A binder for the Acb2/Tad1 hairpin domain-containing protein has to satisfy different kinds of chemistry at once. An extended stretch of the target offers backbone groups that need hydrogen-bond partners, while the helices beside it mix nonpolar side chains with lysine, arginine and glutamine.

The target sequence: MDNQHRKIKGYRELSQAEIDLMNEIKAKGAELDELITKLHASQDAITNEFGTGDAEPRRWISIGKTHLQQGLMALTRAVAKPEFF

The starting design, a minibinder of 93 residues: GRHLDPMVDLVDEDGEMIDFTNPFGEDIDVDDGFTYTVTLGDYDVTVEVSADGEEVTITVDDVSITIPLVNSVVEVENDDGTTTTVILLLNDN

The predicted pose of the binder on its target:
């Protein structure tokens, strides 16, 4: 009981303008996810045609996906305007 | 029905995002109640929608807050100085 108040920094309702921007970000994220899926499929086709493919392109796709996910999360945080600490 | 997209991240004392959920995650149907659980760093985060669909309880390890089920952001400061942020995006599909 006593320590729960100490941990909660804040709670805030989002405005409609904030909700609309977050939905736009989410829609762009879905488009990027589709692109990432196509990039994986392209590598799968190379592997199926030539047997063993180079692992380096798949690694870069994974790195790119992670950076895009983090970037979209950061943009969503910017709209949510959480307390900075 | 109503769908919830719970987006969670973990930010260190310097403001660096050190863990996060997939922002392309599933929209979750919450009309009949629901519980979502994820672990970020050392912290278990639970988002539980009440059976009547009117409230949501957010728990980070042993700390909980219950709020109305609305589009919202909640921040929790963890004992190690990191911050867990939960963004609730509610949509009608």

All structures and outcomes here come from computation, and none from measurement.

In the starting model, binder residues 71 to 77 pair backbone to backbone with the target between K7 and L14. Other binder strands and loops lie against the helices, where binder D5 and D27 form salt bridges with target K26, and binder D9 with target R77. Each step alters the running best, which at first is the starting design.

The first step swaps E to D at position 13 and D to M at position 27. Binder E13 has no lasting contact with the target, while D27 pairs with target K26. With these swaps, the binder is predicted to hold the target about as firmly, and the running best stands. M27 rests against the same lysine, which also gains a hydrogen bond from the backbone of binder G25. These contacts may make up for the lost salt bridge.

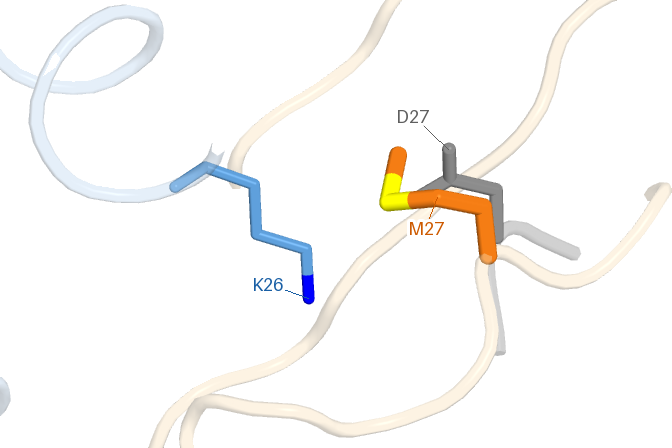
D to M at position 27 beside target K26, with the old side chain gray, the new one orange and the target blue. Each close-up shows one of several predicted models, with close polar atoms joined by dashes; the text counts only contacts that most of the models share.

The next step swaps F to V at position 24 and N to W at position 71. Binder F24 lies against target G29, D33, Q69 and L72, while N71 bonds to the backbone of target L14 and touches I19. The swaps render the modelled binder less sticky toward the target and are dropped. W71 reaches farther, to target M22 and N23, but V24 makes no steady contact. Either the vacated helical patch or the bulk of tryptophan could be responsible.

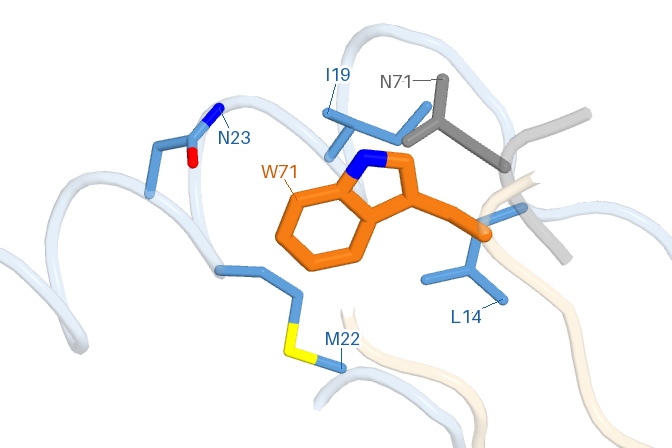
N to W at position 71, with target L14, I19, M22 and N23.

N to Y at position 71 comes with E to D at position 77. Binder N71 sits by target L14 and I19, and E77 bonds to the backbone of target K7 and touches K9. With this pair, the predicted association seems to deteriorate. Both new residues keep those contacts, and Y71 adds a hydrogen bond to target N23. However, binder M17 loses target Q70 and A74, and binder I87 loses target M22, which suggests a shift in how the binder sits.

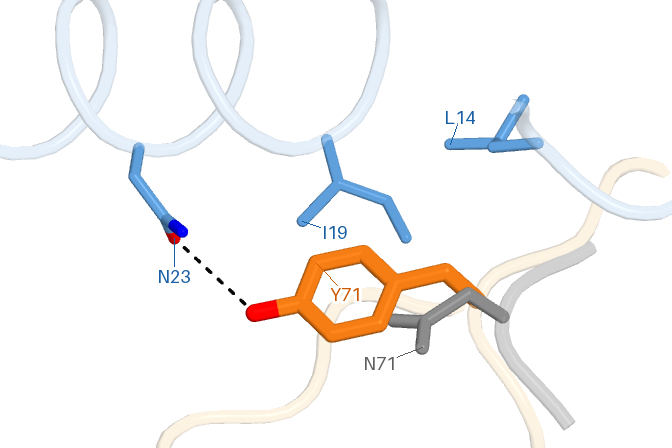
N to Y at position 71, with target L14, I19 and N23.

The following step swaps M to Q at position 17 and F to T at position 24. Binder M17 meets target Q70, M73, A74 and R77, and F24 covers the patch around target G29 and L72. The variant is expected to bind about as tightly as the running best and is not kept. Q17 retains only target A74, while T24 touches target K26 and G29 and hydrogen-bonds to D33. That polar contact may offset some lost packing.

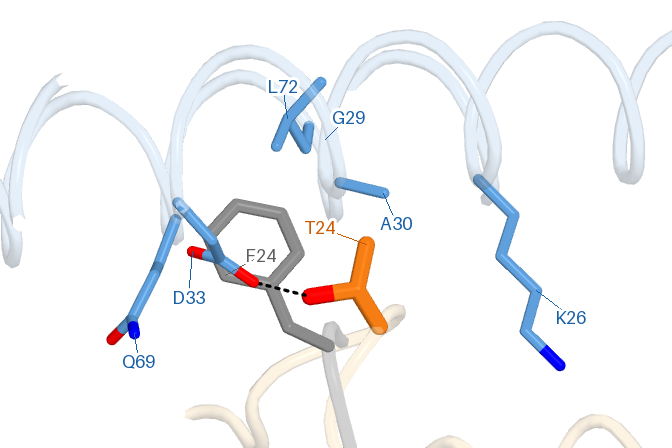
F to T at position 24, with target K26, G29, D33, Q69 and L72.

On the pairing strand, E to R at position 75 is joined by V to A at position 76. Binder E75 bonds to the backbone of target K9 and G10, and V76 touches target K7. Owing to these swaps, the modelled complex strengthens, and the variant becomes the running best. R75 lies along target P82 and F85 and hydrogen-bonds to their backbone, while A76 touches target K7 and I8. Binder D79 gives up its salt bridge to target K7. Arginine's long reach and hydrogen-bond donors plausibly suit the target's C-terminal loop, although the credit belongs to the pair.

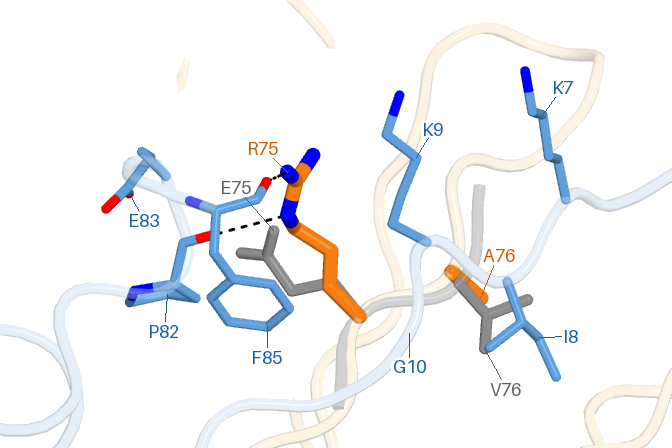
E to R at position 75 and V to A at position 76, with target K7, I8, K9, P82 and F85.

With R75 and A76 in place, V to Y at position 73 accompanies D to N at position 79. Binder V73 bonds to the backbone of target R12 and nestles against A80 and F85, whereas D79 now lacks a steady partner. With these swaps, the binder is predicted to hold the target less firmly. Y73 keeps the backbone bond but exchanges packing against target R12 and F85 for P82, and N79 hydrogen-bonds to target H5. The ring may be too large for the space that valine fills.

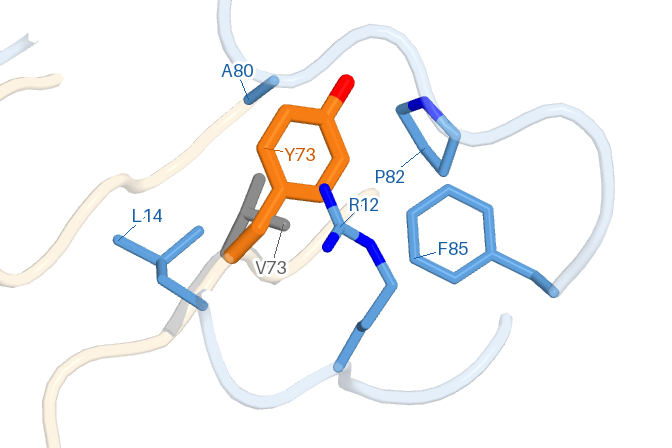
V to Y at position 73, with target R12, A80, P82 and F85.

Next come I to V at position 67 and R to E at position 75. Binder I67 touches target Y11, and R75 spans target K9, P82 and F85. The swaps leave the binder's computed stickiness about the same, so neither is adopted. V67 still meets the tyrosine, and E75 keeps the strand pairing but releases the C-terminal loop. Binder S72 and V74 gain contact with target Y11, perhaps in compensation, so arginine does not appear indispensable.

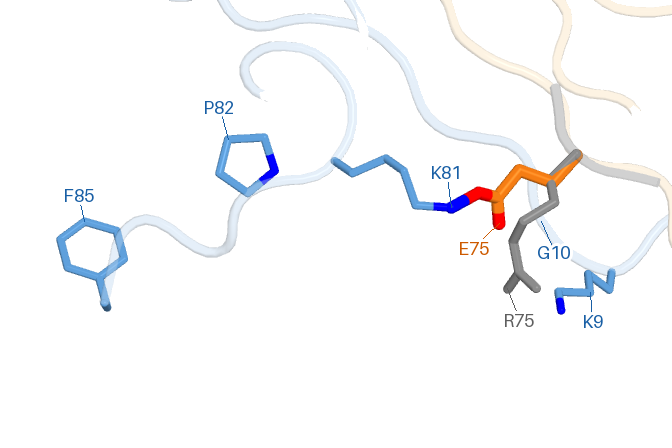
R to E at position 75, with target K9, G10, P82 and F85.

Another step swaps S to T at position 64 and S to E at position 72. Binder S64 only grazes target I8, and S72 only brushes target Y11 through L14. The predicted association seems to hold, and the running best is unchanged. The new side chains remain just as peripheral, which probably explains why an added methyl group and an added charge matter so little.

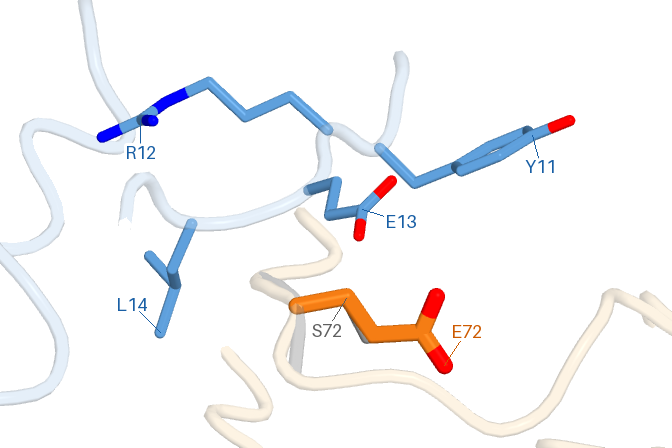
S to E at position 72, with target Y11, R12, E13 and L14.

V to I at position 63 is then paired with A to V at position 76. Binder V63 touches target Q4 and I8, and A76 touches target K7 and I8. The variant is expected to bind about as tightly as the running best, which stays. Both larger residues settle against target K7 and leave I8. Since valine can return to position 76 in this company, alanine does not seem essential either.

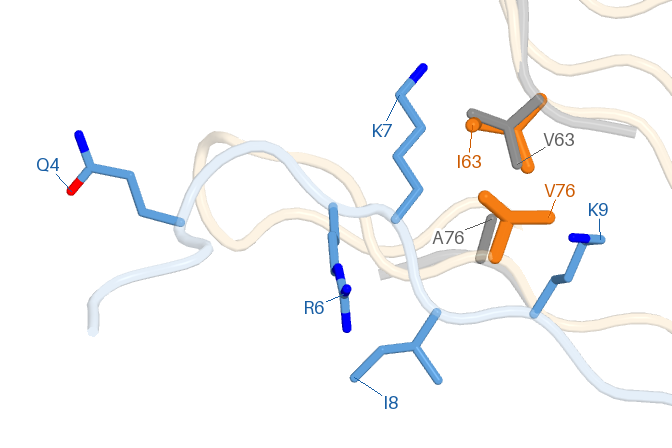
V to I at position 63 and A to V at position 76, with target Q4, K7 and I8.

The next swaps are D to K at position 61 and R to L at position 75. Binder D61 has no settled target partner, while R75 hydrogen-bonds to the backbone of target P82 and F85. The modelled complex stays about as strong as before, and the swaps are set aside. K61 remains unengaged. L75 cannot make arginine's side-chain hydrogen bonds but still covers both loop residues, so nonpolar contact may be enough there.

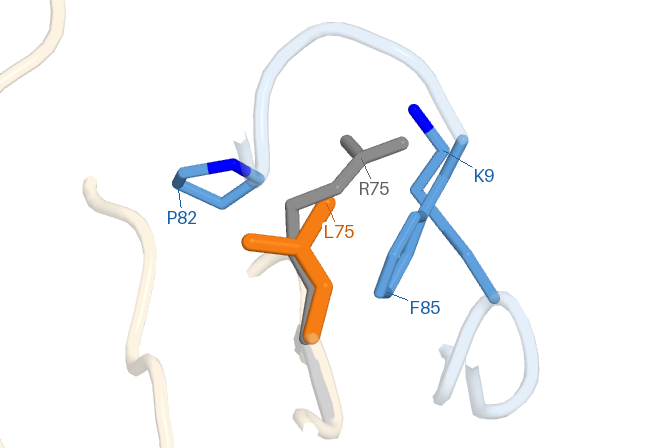
R to L at position 75, with target K9, P82 and F85.

R to E at position 75 now comes with T to D at position 85. Binder R75 contacts target K9 and the C-terminal loop, and T85 hydrogen-bonds to target R77 and touches P82. With these swaps, the binder is predicted to hold the target less firmly. E75 forms a salt bridge with target K81, and D85 with target R77, but packing against target P82 and F85 disappears. Carboxylates are costly to strip of water, and the new charge pairs may not repay that cost.

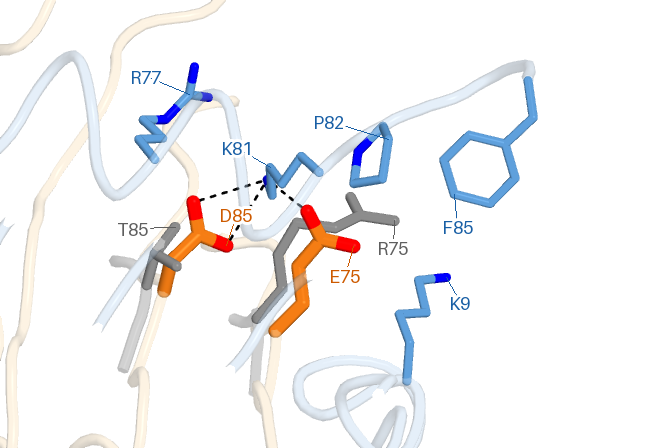
R to E at position 75 and T to D at position 85, with target R77, K81, P82 and F85.

A further step swaps Y to R at position 43 and D to E at position 61. Neither binder residue touches the target consistently. The swaps render the modelled binder no more or less sticky to any clear degree, and are not retained. The replacements also stay out of steady contact, the likely reason that even a new positive charge has little effect.

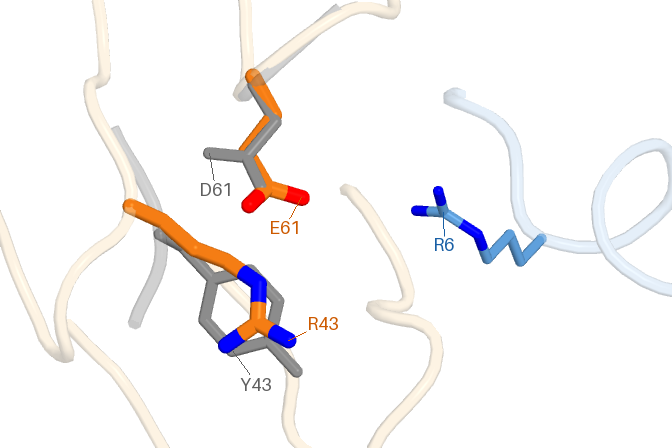
D to E at position 61 and Y to R at position 43, with target R6.

I to M at position 65 is tried with N to I at position 91. Binder I65 rests on target I8 and G10, and N91 skims target N23 and K26. With this pair, the computed association seems to hold, leaving the running best in place. M65 covers the same residues as isoleucine, apparently an adequate nonpolar substitute. I91 leans on target K26, which loses its salt bridge with binder D27, in what may be an even trade.

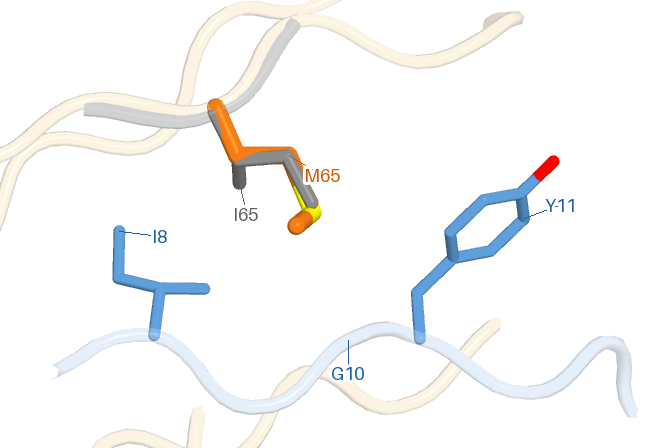
I to M at position 65, with target I8, G10 and Y11.

The following step swaps I to L at position 67 and N to M at position 71. Binder I67 touches target Y11, and N71 meets target L14 and I19. The variant is predicted to bind far less tightly than the running best. Both new residues keep their partners, although binder M17 loses target Q70 and A74, and binder I65 loses target G10. The contacts do not explain so large a drop. Suspicion falls on position 71, where tryptophan and tyrosine also accompany losses, but always alongside another swap.

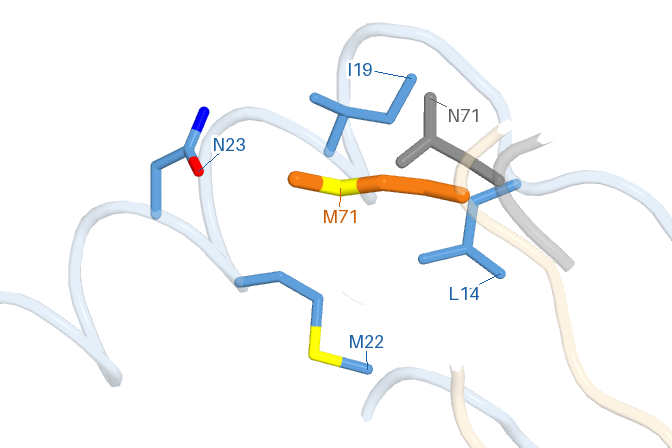
N to M at position 71, with target L14, I19, M22 and N23.

F to L at position 24 comes with V to A at position 60. In the running best, binder F24 touches target G29, L32, D33, K65, Q69 and L72, while V60 has no regular contact. The modelled complex keeps about the same strength, and neither swap is carried forward. L24 covers a smaller patch, at target K26, G29 and L72, and A60 meets target K7. An aromatic ring therefore seems optional at position 24.

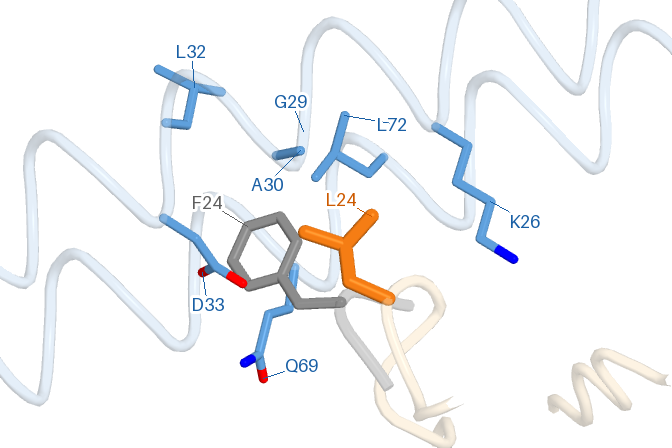
F to L at position 24, with target K26, G29, L32, D33, Q69 and L72.

V to S at position 11 is combined with R to E at position 75. Binder V11 lies at the fringe of target R77, and R75 bonds to target K9, P82 and F85. With these swaps, the binder is expected to hold the target less firmly. S11 stays marginal, and E75 touches the C-terminal loop without hydrogen-bonding to it. Binder T85 also loses its bond to target R77, as does binder M17 to target Q70. Because glutamate is tolerated alongside V67, the loss may stem from serine or from the combination.

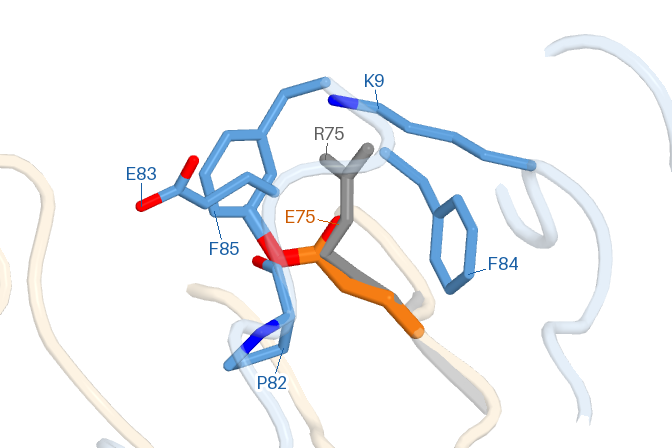
R to E at position 75, with target K9, P82, E83, F84 and F85.

The next step swaps F to Y at position 20 and V to S at position 74. Binder F20 lies on target Q69 and Q70, while V74 makes only glancing contact with target I8, G10, Y11 and F85. The swaps render the modelled binder stickier toward the target, and both enter the running best. Y20 keeps the ring's contacts, adds target M73 and hydrogen-bonds to the backbone of target T66. S74 remains peripheral, so the tyrosine hydroxyl is the likelier cause, though it is not tested alone. The bond from binder M17 to target Q70 vanishes here too, making it a poor explanation for earlier losses.

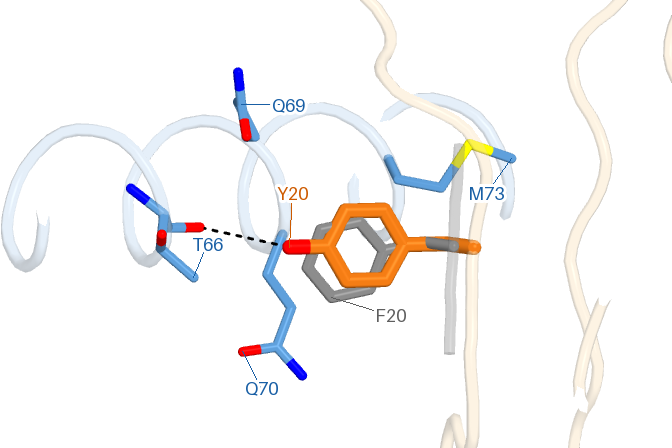
F to Y at position 20, with target T66, Q69, Q70 and M73.

Y to F at position 20 is then paired with A to P at position 76. Binder Y20 bonds to target T66 and touches Q69, Q70 and M73, while A76 now only brushes target K7 and I8. With this pair, the predicted association seems to deteriorate. F20 loses target T66 and M73, binder R75 loses its backbone bond to target K9, and binder I65 leaves target I8 and G10. Proline fits poorly in a regular strand, so disturbed pairing and the missing hydroxyl may both contribute.

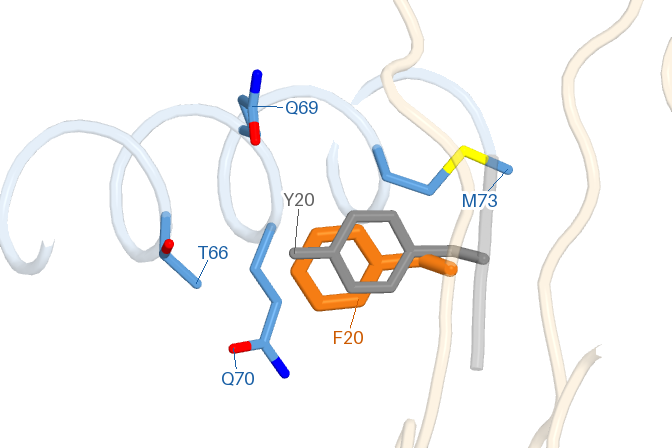
Y to F at position 20, with target T66, Q69, Q70 and M73.

The overall best design carries F to Y at position 20, V to S at position 74, E to R at position 75 and V to A at position 76. It is predicted to be a far better binder than the start, and its interface is modelled with confidence.

Its sequence: GRHLDPMVDLVDEDGEMIDYTNPFGEDIDVDDGFTYTVTLGDYDVTVEVSADGEEVTITVDDVSITIPLVNSVSRAENDDGTTTTVILLLNDN

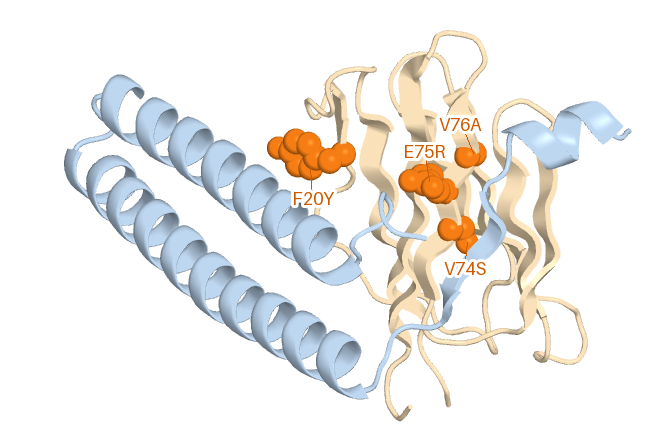
The whole final complex, with the target pale blue, the binder pale orange and the side chains that differ from the start as orange spheres.

For this target, the predictions favor a binder that pairs its backbone with target K9, G10, R12 and L14 through positions 71, 73 and 75. They favor compact residues at the first two, asparagine and valine, and a long side chain at 75 that reaches target P82 and F85. Arginine adds hydrogen bonds there, though leucine also serves.

Against the helices, the favored design has tyrosine at position 20, reaching the backbone of target T66, and a residue at 24 that stays in contact, whether phenylalanine, leucine or threonine. Nonpolar binder M7, P23, I87 and L89 cover target I19, M22, L72, M73, T76 and A80, while acidic binder D5 and D9 meet target K26 and R77, although none of these positions is varied. Peripheral positions such as 43, 61, 64 and 72 tolerate change.

Since the swaps all come in pairs, the cautions are inferences. The predictions favor avoiding larger side chains at binder positions 71 and 73, proline in the pairing strand, and acids at 75 and 85 together, where new salt bridges come at the expense of packing against the target's C-terminal loop.